The binder covers a surface of a bacterial acylphosphatase where a helix runs beside the edge of a β-sheet. The binder is a nanobody, and it reaches this surface mainly through its CDR3 loop. Nothing here has been made or tested: structures and binding effects alike are computed.

Target: MTDKANATCRKIHVTGRVQGVGFRAWTQDQAHELGVTGWVRNNPDGSVTALACGDTETLKRFGERLQDGPVAASVDELRTETADQADAPPSGFSIHK

Starting binder: QVQLVESGGGLVQAGGSLRLSCAASGRTSKIYSMGWFRQAPGKEREIVGAINWRGGSTYYADSVRGRVTISRDYAQNTVYLQMNSLKPEDTAVYYCAAERIYYVDGFPTEEEYSYWGQGTQVTVSS

The two are predicted to dock like this:
Amino acid sequence: MTDKANATCRKIHVTGRVQGVGFRAWTQDQAHELGVTGWVRNNPDGSVTALACGDTETLKRFGERLQDGPVAASVDELRTETADQADAPPSGFSIHK
Amino acid sequence: QVQLVESGGGLVQAGGSLRLSCAASGRTSKIYSMGWFRQAPGKEREIVGAINWRGGSTYYADSVRGRVTISRDYAQNTVYLQMNSLKPEDTAVYYCAAERIYYVDGFPTEEEYSYWGQGTQVTVSS
């Protein structure tokens, strides 16, 4: 039986040249490919925040992909912290404004 | 992308001390957490301790608390494990591990470390 309640969530903060370079769309593609649920958004200071939920191995792979980013991006730092599962959408991975 | 090499293992008498080193090479500017693990014969691998690159916070497992110290040398991209008051039960292969993701509110679990060394043997005789 698949048990979605065992998923964990991470809030991921990404700095660098990560806005205006297709980063959010690319992030959504990675999330769909890996089965990560959550969202990604641009922040006013030029950074990007994502909420990502999935099992530990999936989230590790997701983070590794975000560290590299799409070709046009340059990731300086990727930070992660525990996030409340109640903040996660029930399914899907969306781009927020 | 990151390679880790442990050194400094060897044979030591109970009550003695040993300093292990873990030299990192490759894309070391993005390492944010390093940990020391050990695996005794017939046992599962366990954490010894870890250090967060930013802020310098450390964690030590209860079984070694008060007997070990983790320190770092940014210029040499090296992390050290100083072990004192060694006991026969400290006999194990010691592994260094590193992770490029910055875990702000804690340390990565064993499965969350992406880069591992080959290990160095520590043997503590009675």

Numbering runs sequentially along each chain, without an antibody scheme. Each design modifies the best design so far, and its replacements are kept only if it is predicted to bind better.

## Position 104

Binder Val104, in CDR3, rests against target Arg79 and shares a backbone hydrogen bond with Thr80. How does Val104 to Ile compare with the starting binder in affinity?

It is predicted to match it closely. Isoleucine keeps both contacts and also reaches target Glu81, but one more carbon against a charged surface apparently adds little. Valine stays.

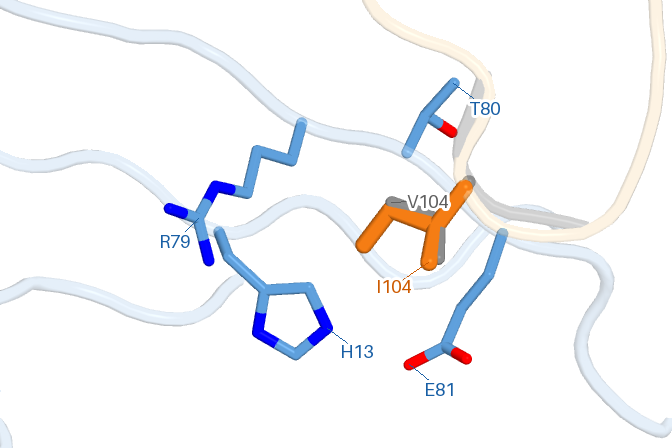
Val104 to Ile beside target Arg79, Thr80 and Glu81, with the old side chain gray, the new one orange and target residues blue. Dashes in these pictures mark polar contacts in a single prediction; some don't hold up in repeat predictions, and the text doesn't count them.

## Positions 101 and 111

Binder Ile101 lies between helix and strand, against target Gly63, Leu78 and Thr80. The backbone of binder Glu111 hydrogen-bonds to target Lys60. After Ile101 to Ser and Glu111 to Asp, is binding more or less avid?

Less avid, the prediction suggests, and no reliable pose emerges. Serine may fill too little of the groove, though the two replacements cannot yet be separated.

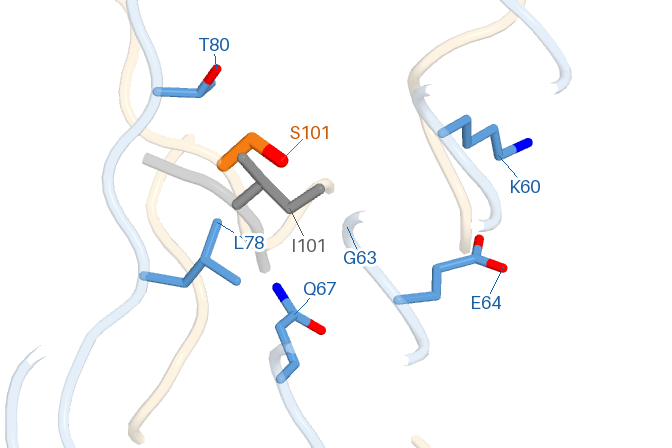
Ile101 to Ser, laid onto the earlier pose, near target Gly63, Leu78 and Thr80.

## Positions 53 and 111

Binder Trp53, in CDR2, has no lasting target contact, while Glu111 meets target Lys60 through its backbone. Would Trp53 to Leu with Glu111 to Asp hurt binding?

No, little effect is predicted, and neither is kept. Leu53 also stays clear of the target and Asp111 retains the backbone bond, although binder Arg27 loses its salt bridge to target Asp68. Since Asp111 is tolerated here, Ser101 becomes the likelier cause of the previous loss.

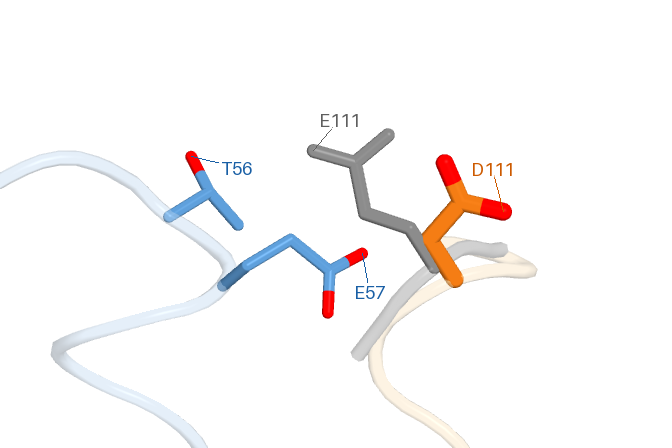
Glu111 to Asp near target Thr56 and Glu57.

## Positions 32 and 105

Binder Tyr32, in CDR1, grazes target Asp76 and Glu77. Binder Asp105 forms a salt bridge with target Arg10, leans on Glu81 and hydrogen-bonds to Thr82, including its backbone. Would Tyr32 to Phe with Asp105 to Asn change binding?

Yes, it is predicted to weaken, with the pose uncertain. Asparagine lacks the charge that pairs with Arg10, a plausible cause, though the lost tyrosine hydroxyl may contribute.

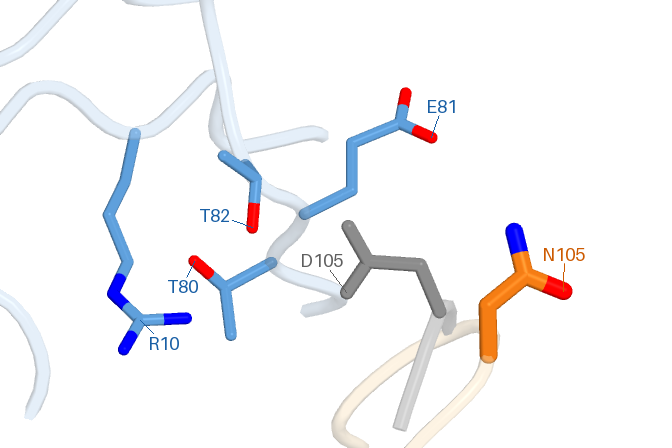
Asp105 to Asn beside target Arg10, Glu81 and Thr82.

## Position 105

Binder Asp105 ties target Arg10 to the Thr82 end of the edge strand. How does Asp105 to Thr, alone, compare with the best design so far?

Its predicted affinity falls short, and the binder cannot be placed with confidence. This isolates the position: a hydroxyl apparently cannot stand in for a carboxylate that both accepts hydrogen bonds and balances arginine's charge.

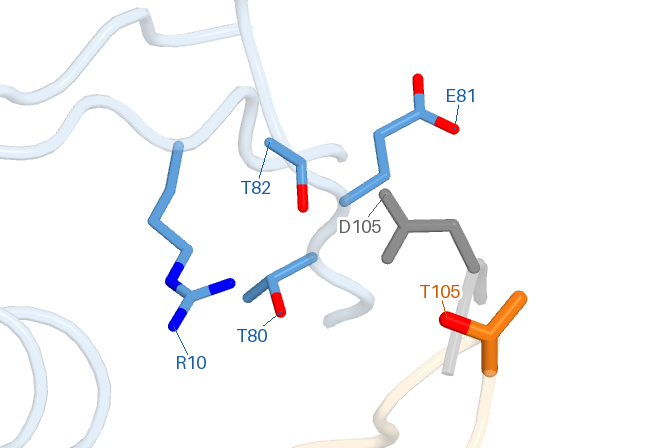
Asp105 to Thr beside target Arg10, Glu81 and Thr82.

## Position 113

Binder Tyr113, in CDR3, only brushes target Lys60. After Tyr113 to Ser, does the binder hold on more or less avidly?

Less avidly, by prediction, and without a settled pose. So light a contact does not explain the loss; the ring may instead support the loop's shape.

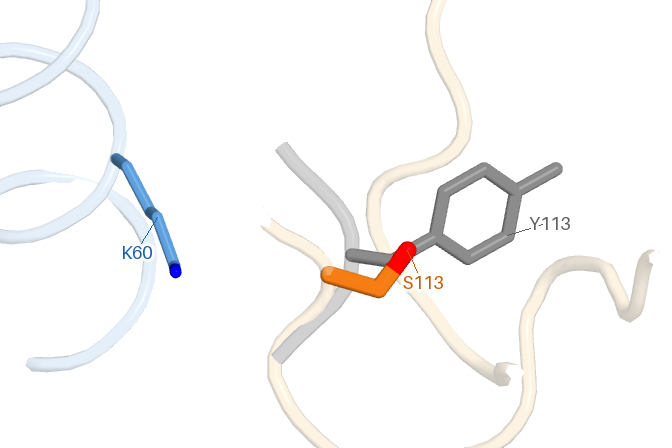
Tyr113 to Ser, laid onto the earlier pose, near target Lys60.

## Positions 54 and 105

Binder Arg54, in CDR2, forms a salt bridge with target Glu77 while lying near the like-charged Arg79. Binder Asp105 pairs with target Arg10. Would Arg54 to Trp with Asp105 to Tyr hurt binding?

Yes, it is predicted to, and no dependable pose is found. Two salt-bridging residues give way to bulky, neutral rings. Losing Asp105 could be enough, so the role of Arg54 remains open.

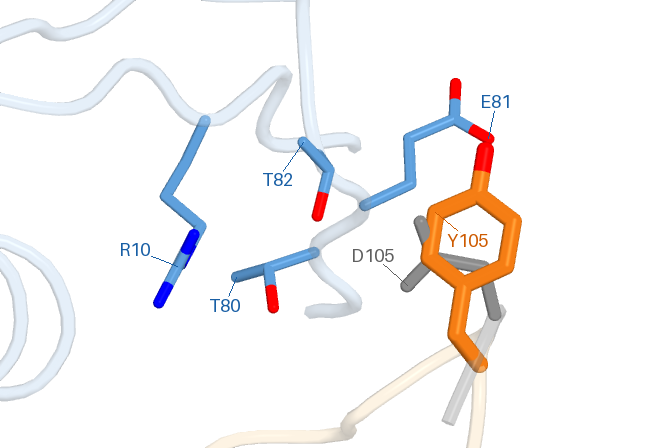
Asp105 to Tyr beside target Arg10, Glu81 and Thr82.

## Positions 101 and 111

Binder Ile101 occupies the groove by target Gly63, Leu78 and Thr80, and the Glu111 backbone bonds to target Lys60. Would Ile101 to Tyr with Glu111 to Asn alter binding?

Yes, weaker binding is expected, with no clear placement. Tyrosine may be too large for a groove that serine perhaps underfills, though Asn111 is not tested separately.

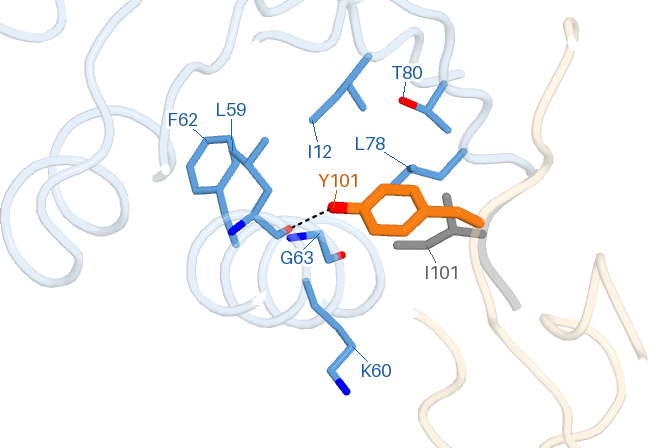
Ile101 to Tyr among target Ile12, Leu59, Gly63, Leu78 and Thr80.

## Positions 103 and 111

Binder Tyr103 lies against target Arg10 and Thr80, while the Glu111 backbone meets target Lys60. How does Tyr103 to Ile with Glu111 to Asp compare in affinity?

It is predicted to fall short of the best design so far, and its pose is unresolved. With Asp111 tolerated earlier, suspicion falls on Ile103: a flat aromatic ring can lie along an arginine in a way that a branched chain cannot.

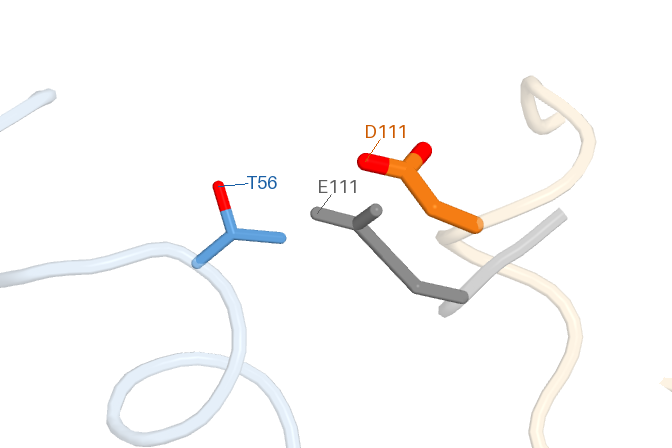
Glu111 to Asp near target Thr56.

## Positions 104 and 111

Binder Val104 touches target Arg79 and pairs with the Thr80 backbone; the Glu111 backbone bonds to target Lys60. After Val104 to Ser and Glu111 to Tyr, is binding more or less avid?

More avid, according to the prediction, and both replacements are carried forward. Ser104 keeps valine's contacts and adds hydrogen bonds to the target's Thr80 backbone and Glu81. Tyr111 only skims Lys60, and binder Arg27 loses its salt bridge to target Asp68. The hydroxyl plausibly suits this polar strand, but neither replacement can be credited alone.

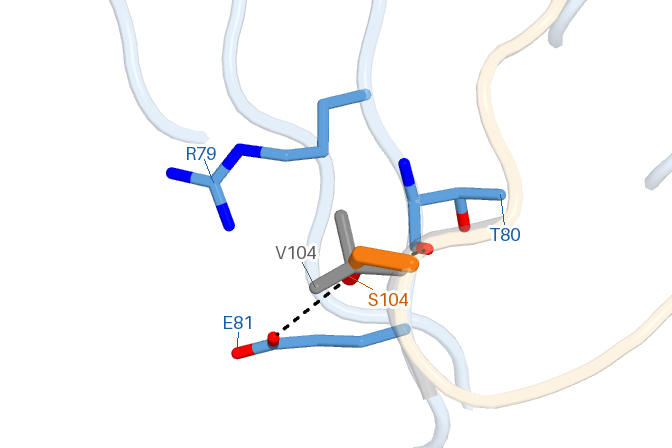
Val104 to Ser beside target Arg79, Thr80 and Glu81.

## Positions 102 and 111

Binder Tyr102 rests on target Arg79 and makes backbone hydrogen bonds with Leu78 and Thr80, like an added β-strand. Binder Tyr111 skims target Lys60. Would Tyr102 to Leu with Tyr111 to Asp hurt binding?

Yes, the prediction is weaker binding. Asp111 regains the backbone bond to Lys60, and Leu102 keeps the Arg79 and Thr80 contacts, but the bond to Leu78 disappears. Tyrosine may help hold the strands together, although losing Tyr111 could also matter.

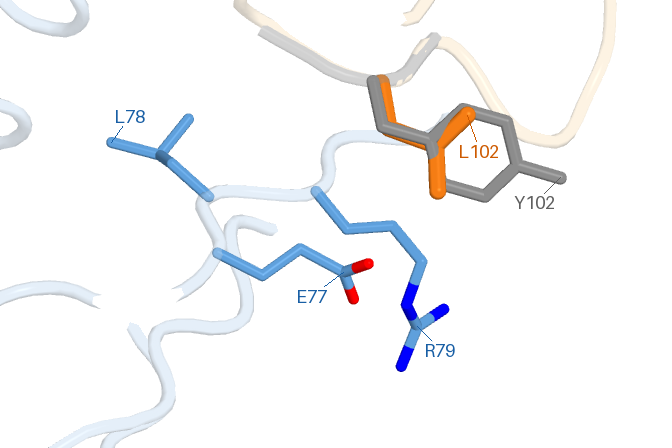
Tyr102 to Leu beside target Glu77, Leu78 and Arg79.

## Positions 101 and 104

Binder Ile101 sits against target Gly63, Leu78 and Thr80. Binder Ser104 touches target Arg79 and hydrogen-bonds to Thr80 and Glu81. Would Ile101 to Gly with Ser104 to Thr change binding?

Yes, it is predicted to be far weaker, with no trustworthy pose. Threonine retains a hydroxyl, whereas glycine would empty the groove and loosen the backbone, making it the likelier, though unproven, cause.

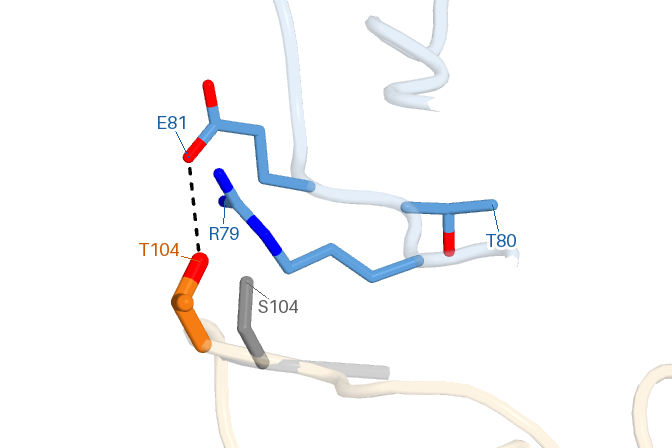
Ser104 to Thr beside target Arg79, Thr80 and Glu81.

## Position 101

Binder Ile101 offers only hydrocarbon to target Gly63, Leu78 and Thr80. How does Ile101 to Thr compare with the best design so far?

It is predicted to outperform it, and is kept. Thr101 gives up Gly63 but still rests on Leu78 and Thr80, and it hydrogen-bonds to target Gln67. Binder Ser114 also gains a hydrogen bond to target Lys60. Threonine seems to combine a compact branched shape, which serine, glycine and tyrosine lack, with a polar group facing the helix.

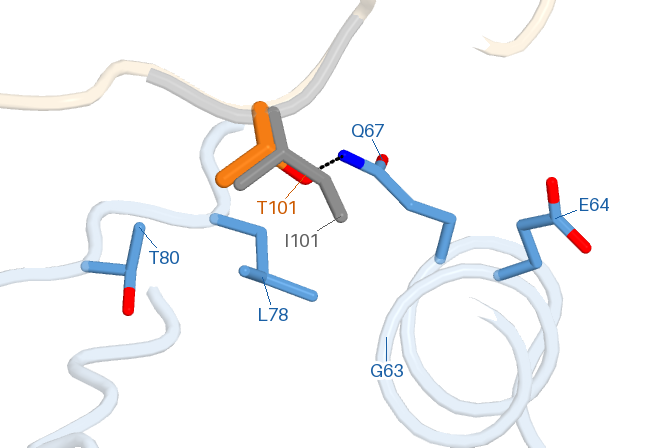
Ile101 to Thr among target Gly63, Gln67, Leu78 and Thr80.

## Positions 32 and 114

Binder Tyr32 now leans on target Glu77, and binder Ser114, in CDR3, hydrogen-bonds to target Lys60 and Glu64. After Tyr32 to Arg and Ser114 to Thr, is binding more or less avid?

Far more avid, the prediction indicates, and both are kept. Arg32 adds a salt bridge to Glu77, while Thr114 retains both hydrogen bonds and presses against Glu64. Binder Arg100 gains a salt bridge to Glu64 and loses its backbone bond to target Gln67, and binder Glu99 comes close to the like-charged Glu64. Better charge pairing and a snugger fit may both contribute.

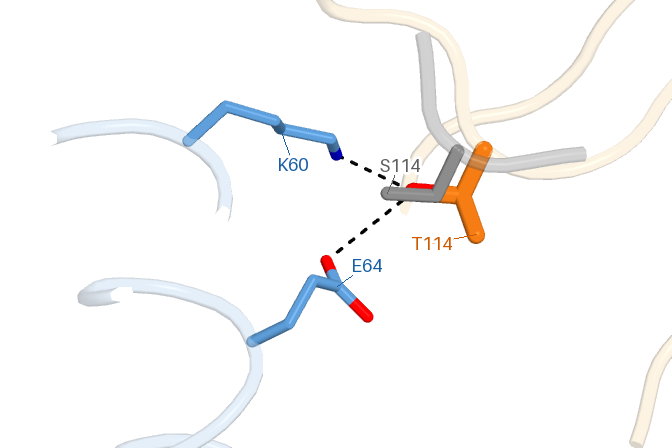
Ser114 to Thr beside target Lys60 and Glu64.

## Position 30

Binder Lys30, in CDR1, hydrogen-bonds to the backbone of target Val75. Would Lys30 to Phe hurt binding?

Yes, it is predicted to hurt greatly. Phenylalanine's side chain cannot donate a hydrogen bond and finds no steady contact. Binder Arg100 and Thr114 also lose their bonds to target Glu64. Arg100 gains one to target Gln67 and binder Glu99 moves clear of Glu64, but these evidently do not compensate. Lys30 may steady the placement of the whole binder.

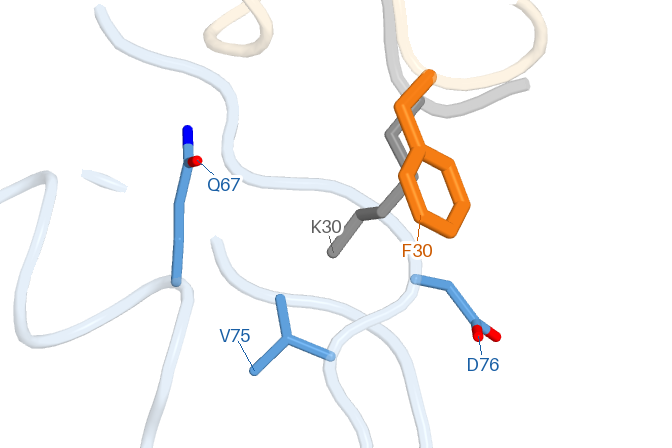
Lys30 to Phe near target Gln67, Val75 and Asp76.

## Positions 30 and 101

Binder Lys30 reaches the backbone of target Val75, and binder Thr101 bonds to target Gln67 while touching Leu78 and Thr80. Would Lys30 to Ser with Thr101 to Asp alter binding?

Yes, far weaker binding is expected, and the pose is indeterminate. Serine is probably too short to reach Val75, and aspartate would put a charge in a partly nonpolar groove. Either could account for the loss.

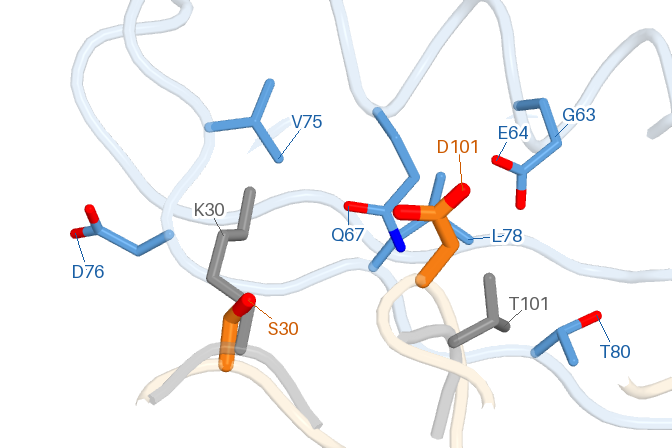
Thr101 to Asp and Lys30 to Ser, laid onto the earlier pose, near target Gln67, Val75, Leu78 and Thr80.

## Positions 100 and 102

Binder Arg100 forms salt bridges with target Glu64 and Asp68 and rests on Gln67. Binder Tyr102 covers target Glu77 and Arg79, its backbone paired with Leu78 and Thr80. How does Arg100 to Tyr with Tyr102 to Trp compare in affinity?

It is predicted to fall far short of the best design so far, with no convincing pose. Tyr100 cannot balance the helix's acidic residues, and tryptophan may crowd the strand; their shares are unknown.

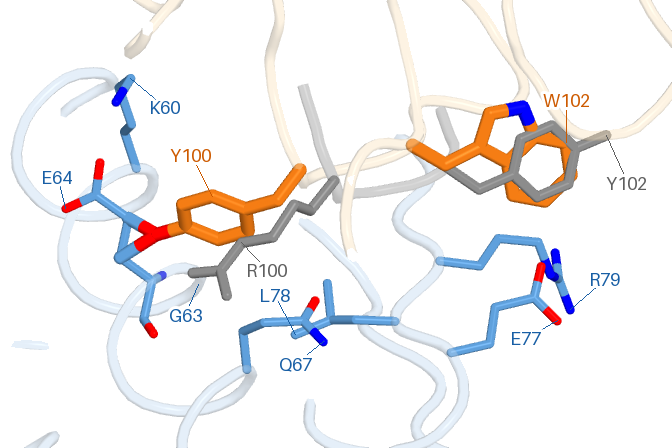
Tyr102 to Trp and Arg100 to Tyr near target Glu64, Gln67, Glu77, Leu78 and Arg79.

## Positions 103 and 114

Binder Tyr103 lies on target Arg10 and Thr80, and binder Thr114 bonds to target Lys60 and Glu64. After Tyr103 to Gln and Thr114 to Lys, is binding more or less avid?

Far less avid, by prediction, and the pose is again in doubt. Glutamine removes the ring from beside Arg10, while a long, positive lysine may repel Lys60. The two effects cannot be separated.

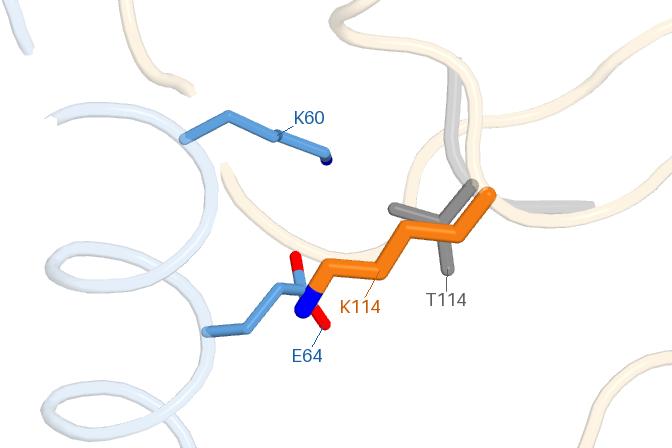
Thr114 to Lys, laid onto the earlier pose, beside target Lys60 and Glu64.

## What the target wants

The best design overall carries Tyr32 to Arg, Ile101 to Thr, Val104 to Ser, Glu111 to Tyr and Ser114 to Thr. It is predicted to bind far better than the starting binder, with a confidently modelled interface.

Final binder: QVQLVESGGGLVQAGGSLRLSCAASGRTSKIRSMGWFRQAPGKEREIVGAINWRGGSTYYADSVRGRVTISRDYAQNTVYLQMNSLKPEDTAVYYCAAERTYYSDGFPTEYEYTYWGQGTQVTVSS

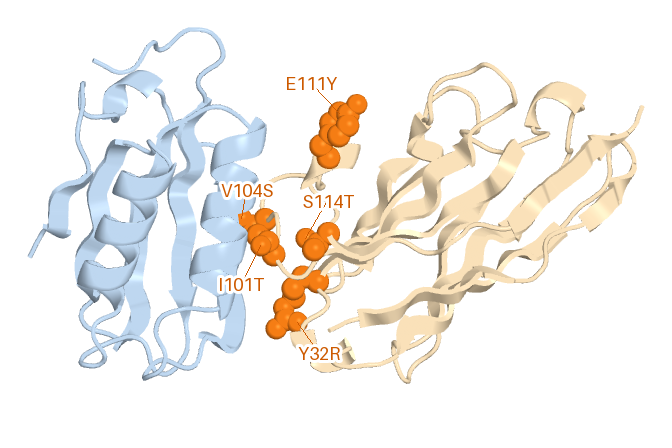
The final complex, with the target pale blue, the binder pale orange and the side chains that differ from the start as orange spheres.

The predictions favor a CDR3 that pairs with the target's edge strand at Leu78 and Thr80. Along that loop, they favor a compact, branched threonine at binder position 101, tyrosines at 102 and 103 against target Arg79 and Arg10, a hydrogen-bonding serine at 104, and aspartate at 105 for target Arg10 and Thr82.

Around this core, they favor complementary polar groups. Binder Arg32 and Arg54 meet target Glu77, binder Arg100 meets Glu64 and Asp68, and binder Lys30 reaches the Val75 backbone. Binder Glu99 and Glu112 pair with target Lys60 and Arg10 respectively, while the small hydroxyl side chain of binder Thr114 spans target Lys60 and Glu64.

The clearest things to avoid, each tested alone, are threonine in place of the binder's charged Asp105, phenylalanine at 30 and serine in place of Tyr113. Paired replacements also argue, less firmly, against tiny, bulky or charged residues at 101, against giving up the tyrosines at 102 and 103 or the arginine at 100, and against lysine at 114.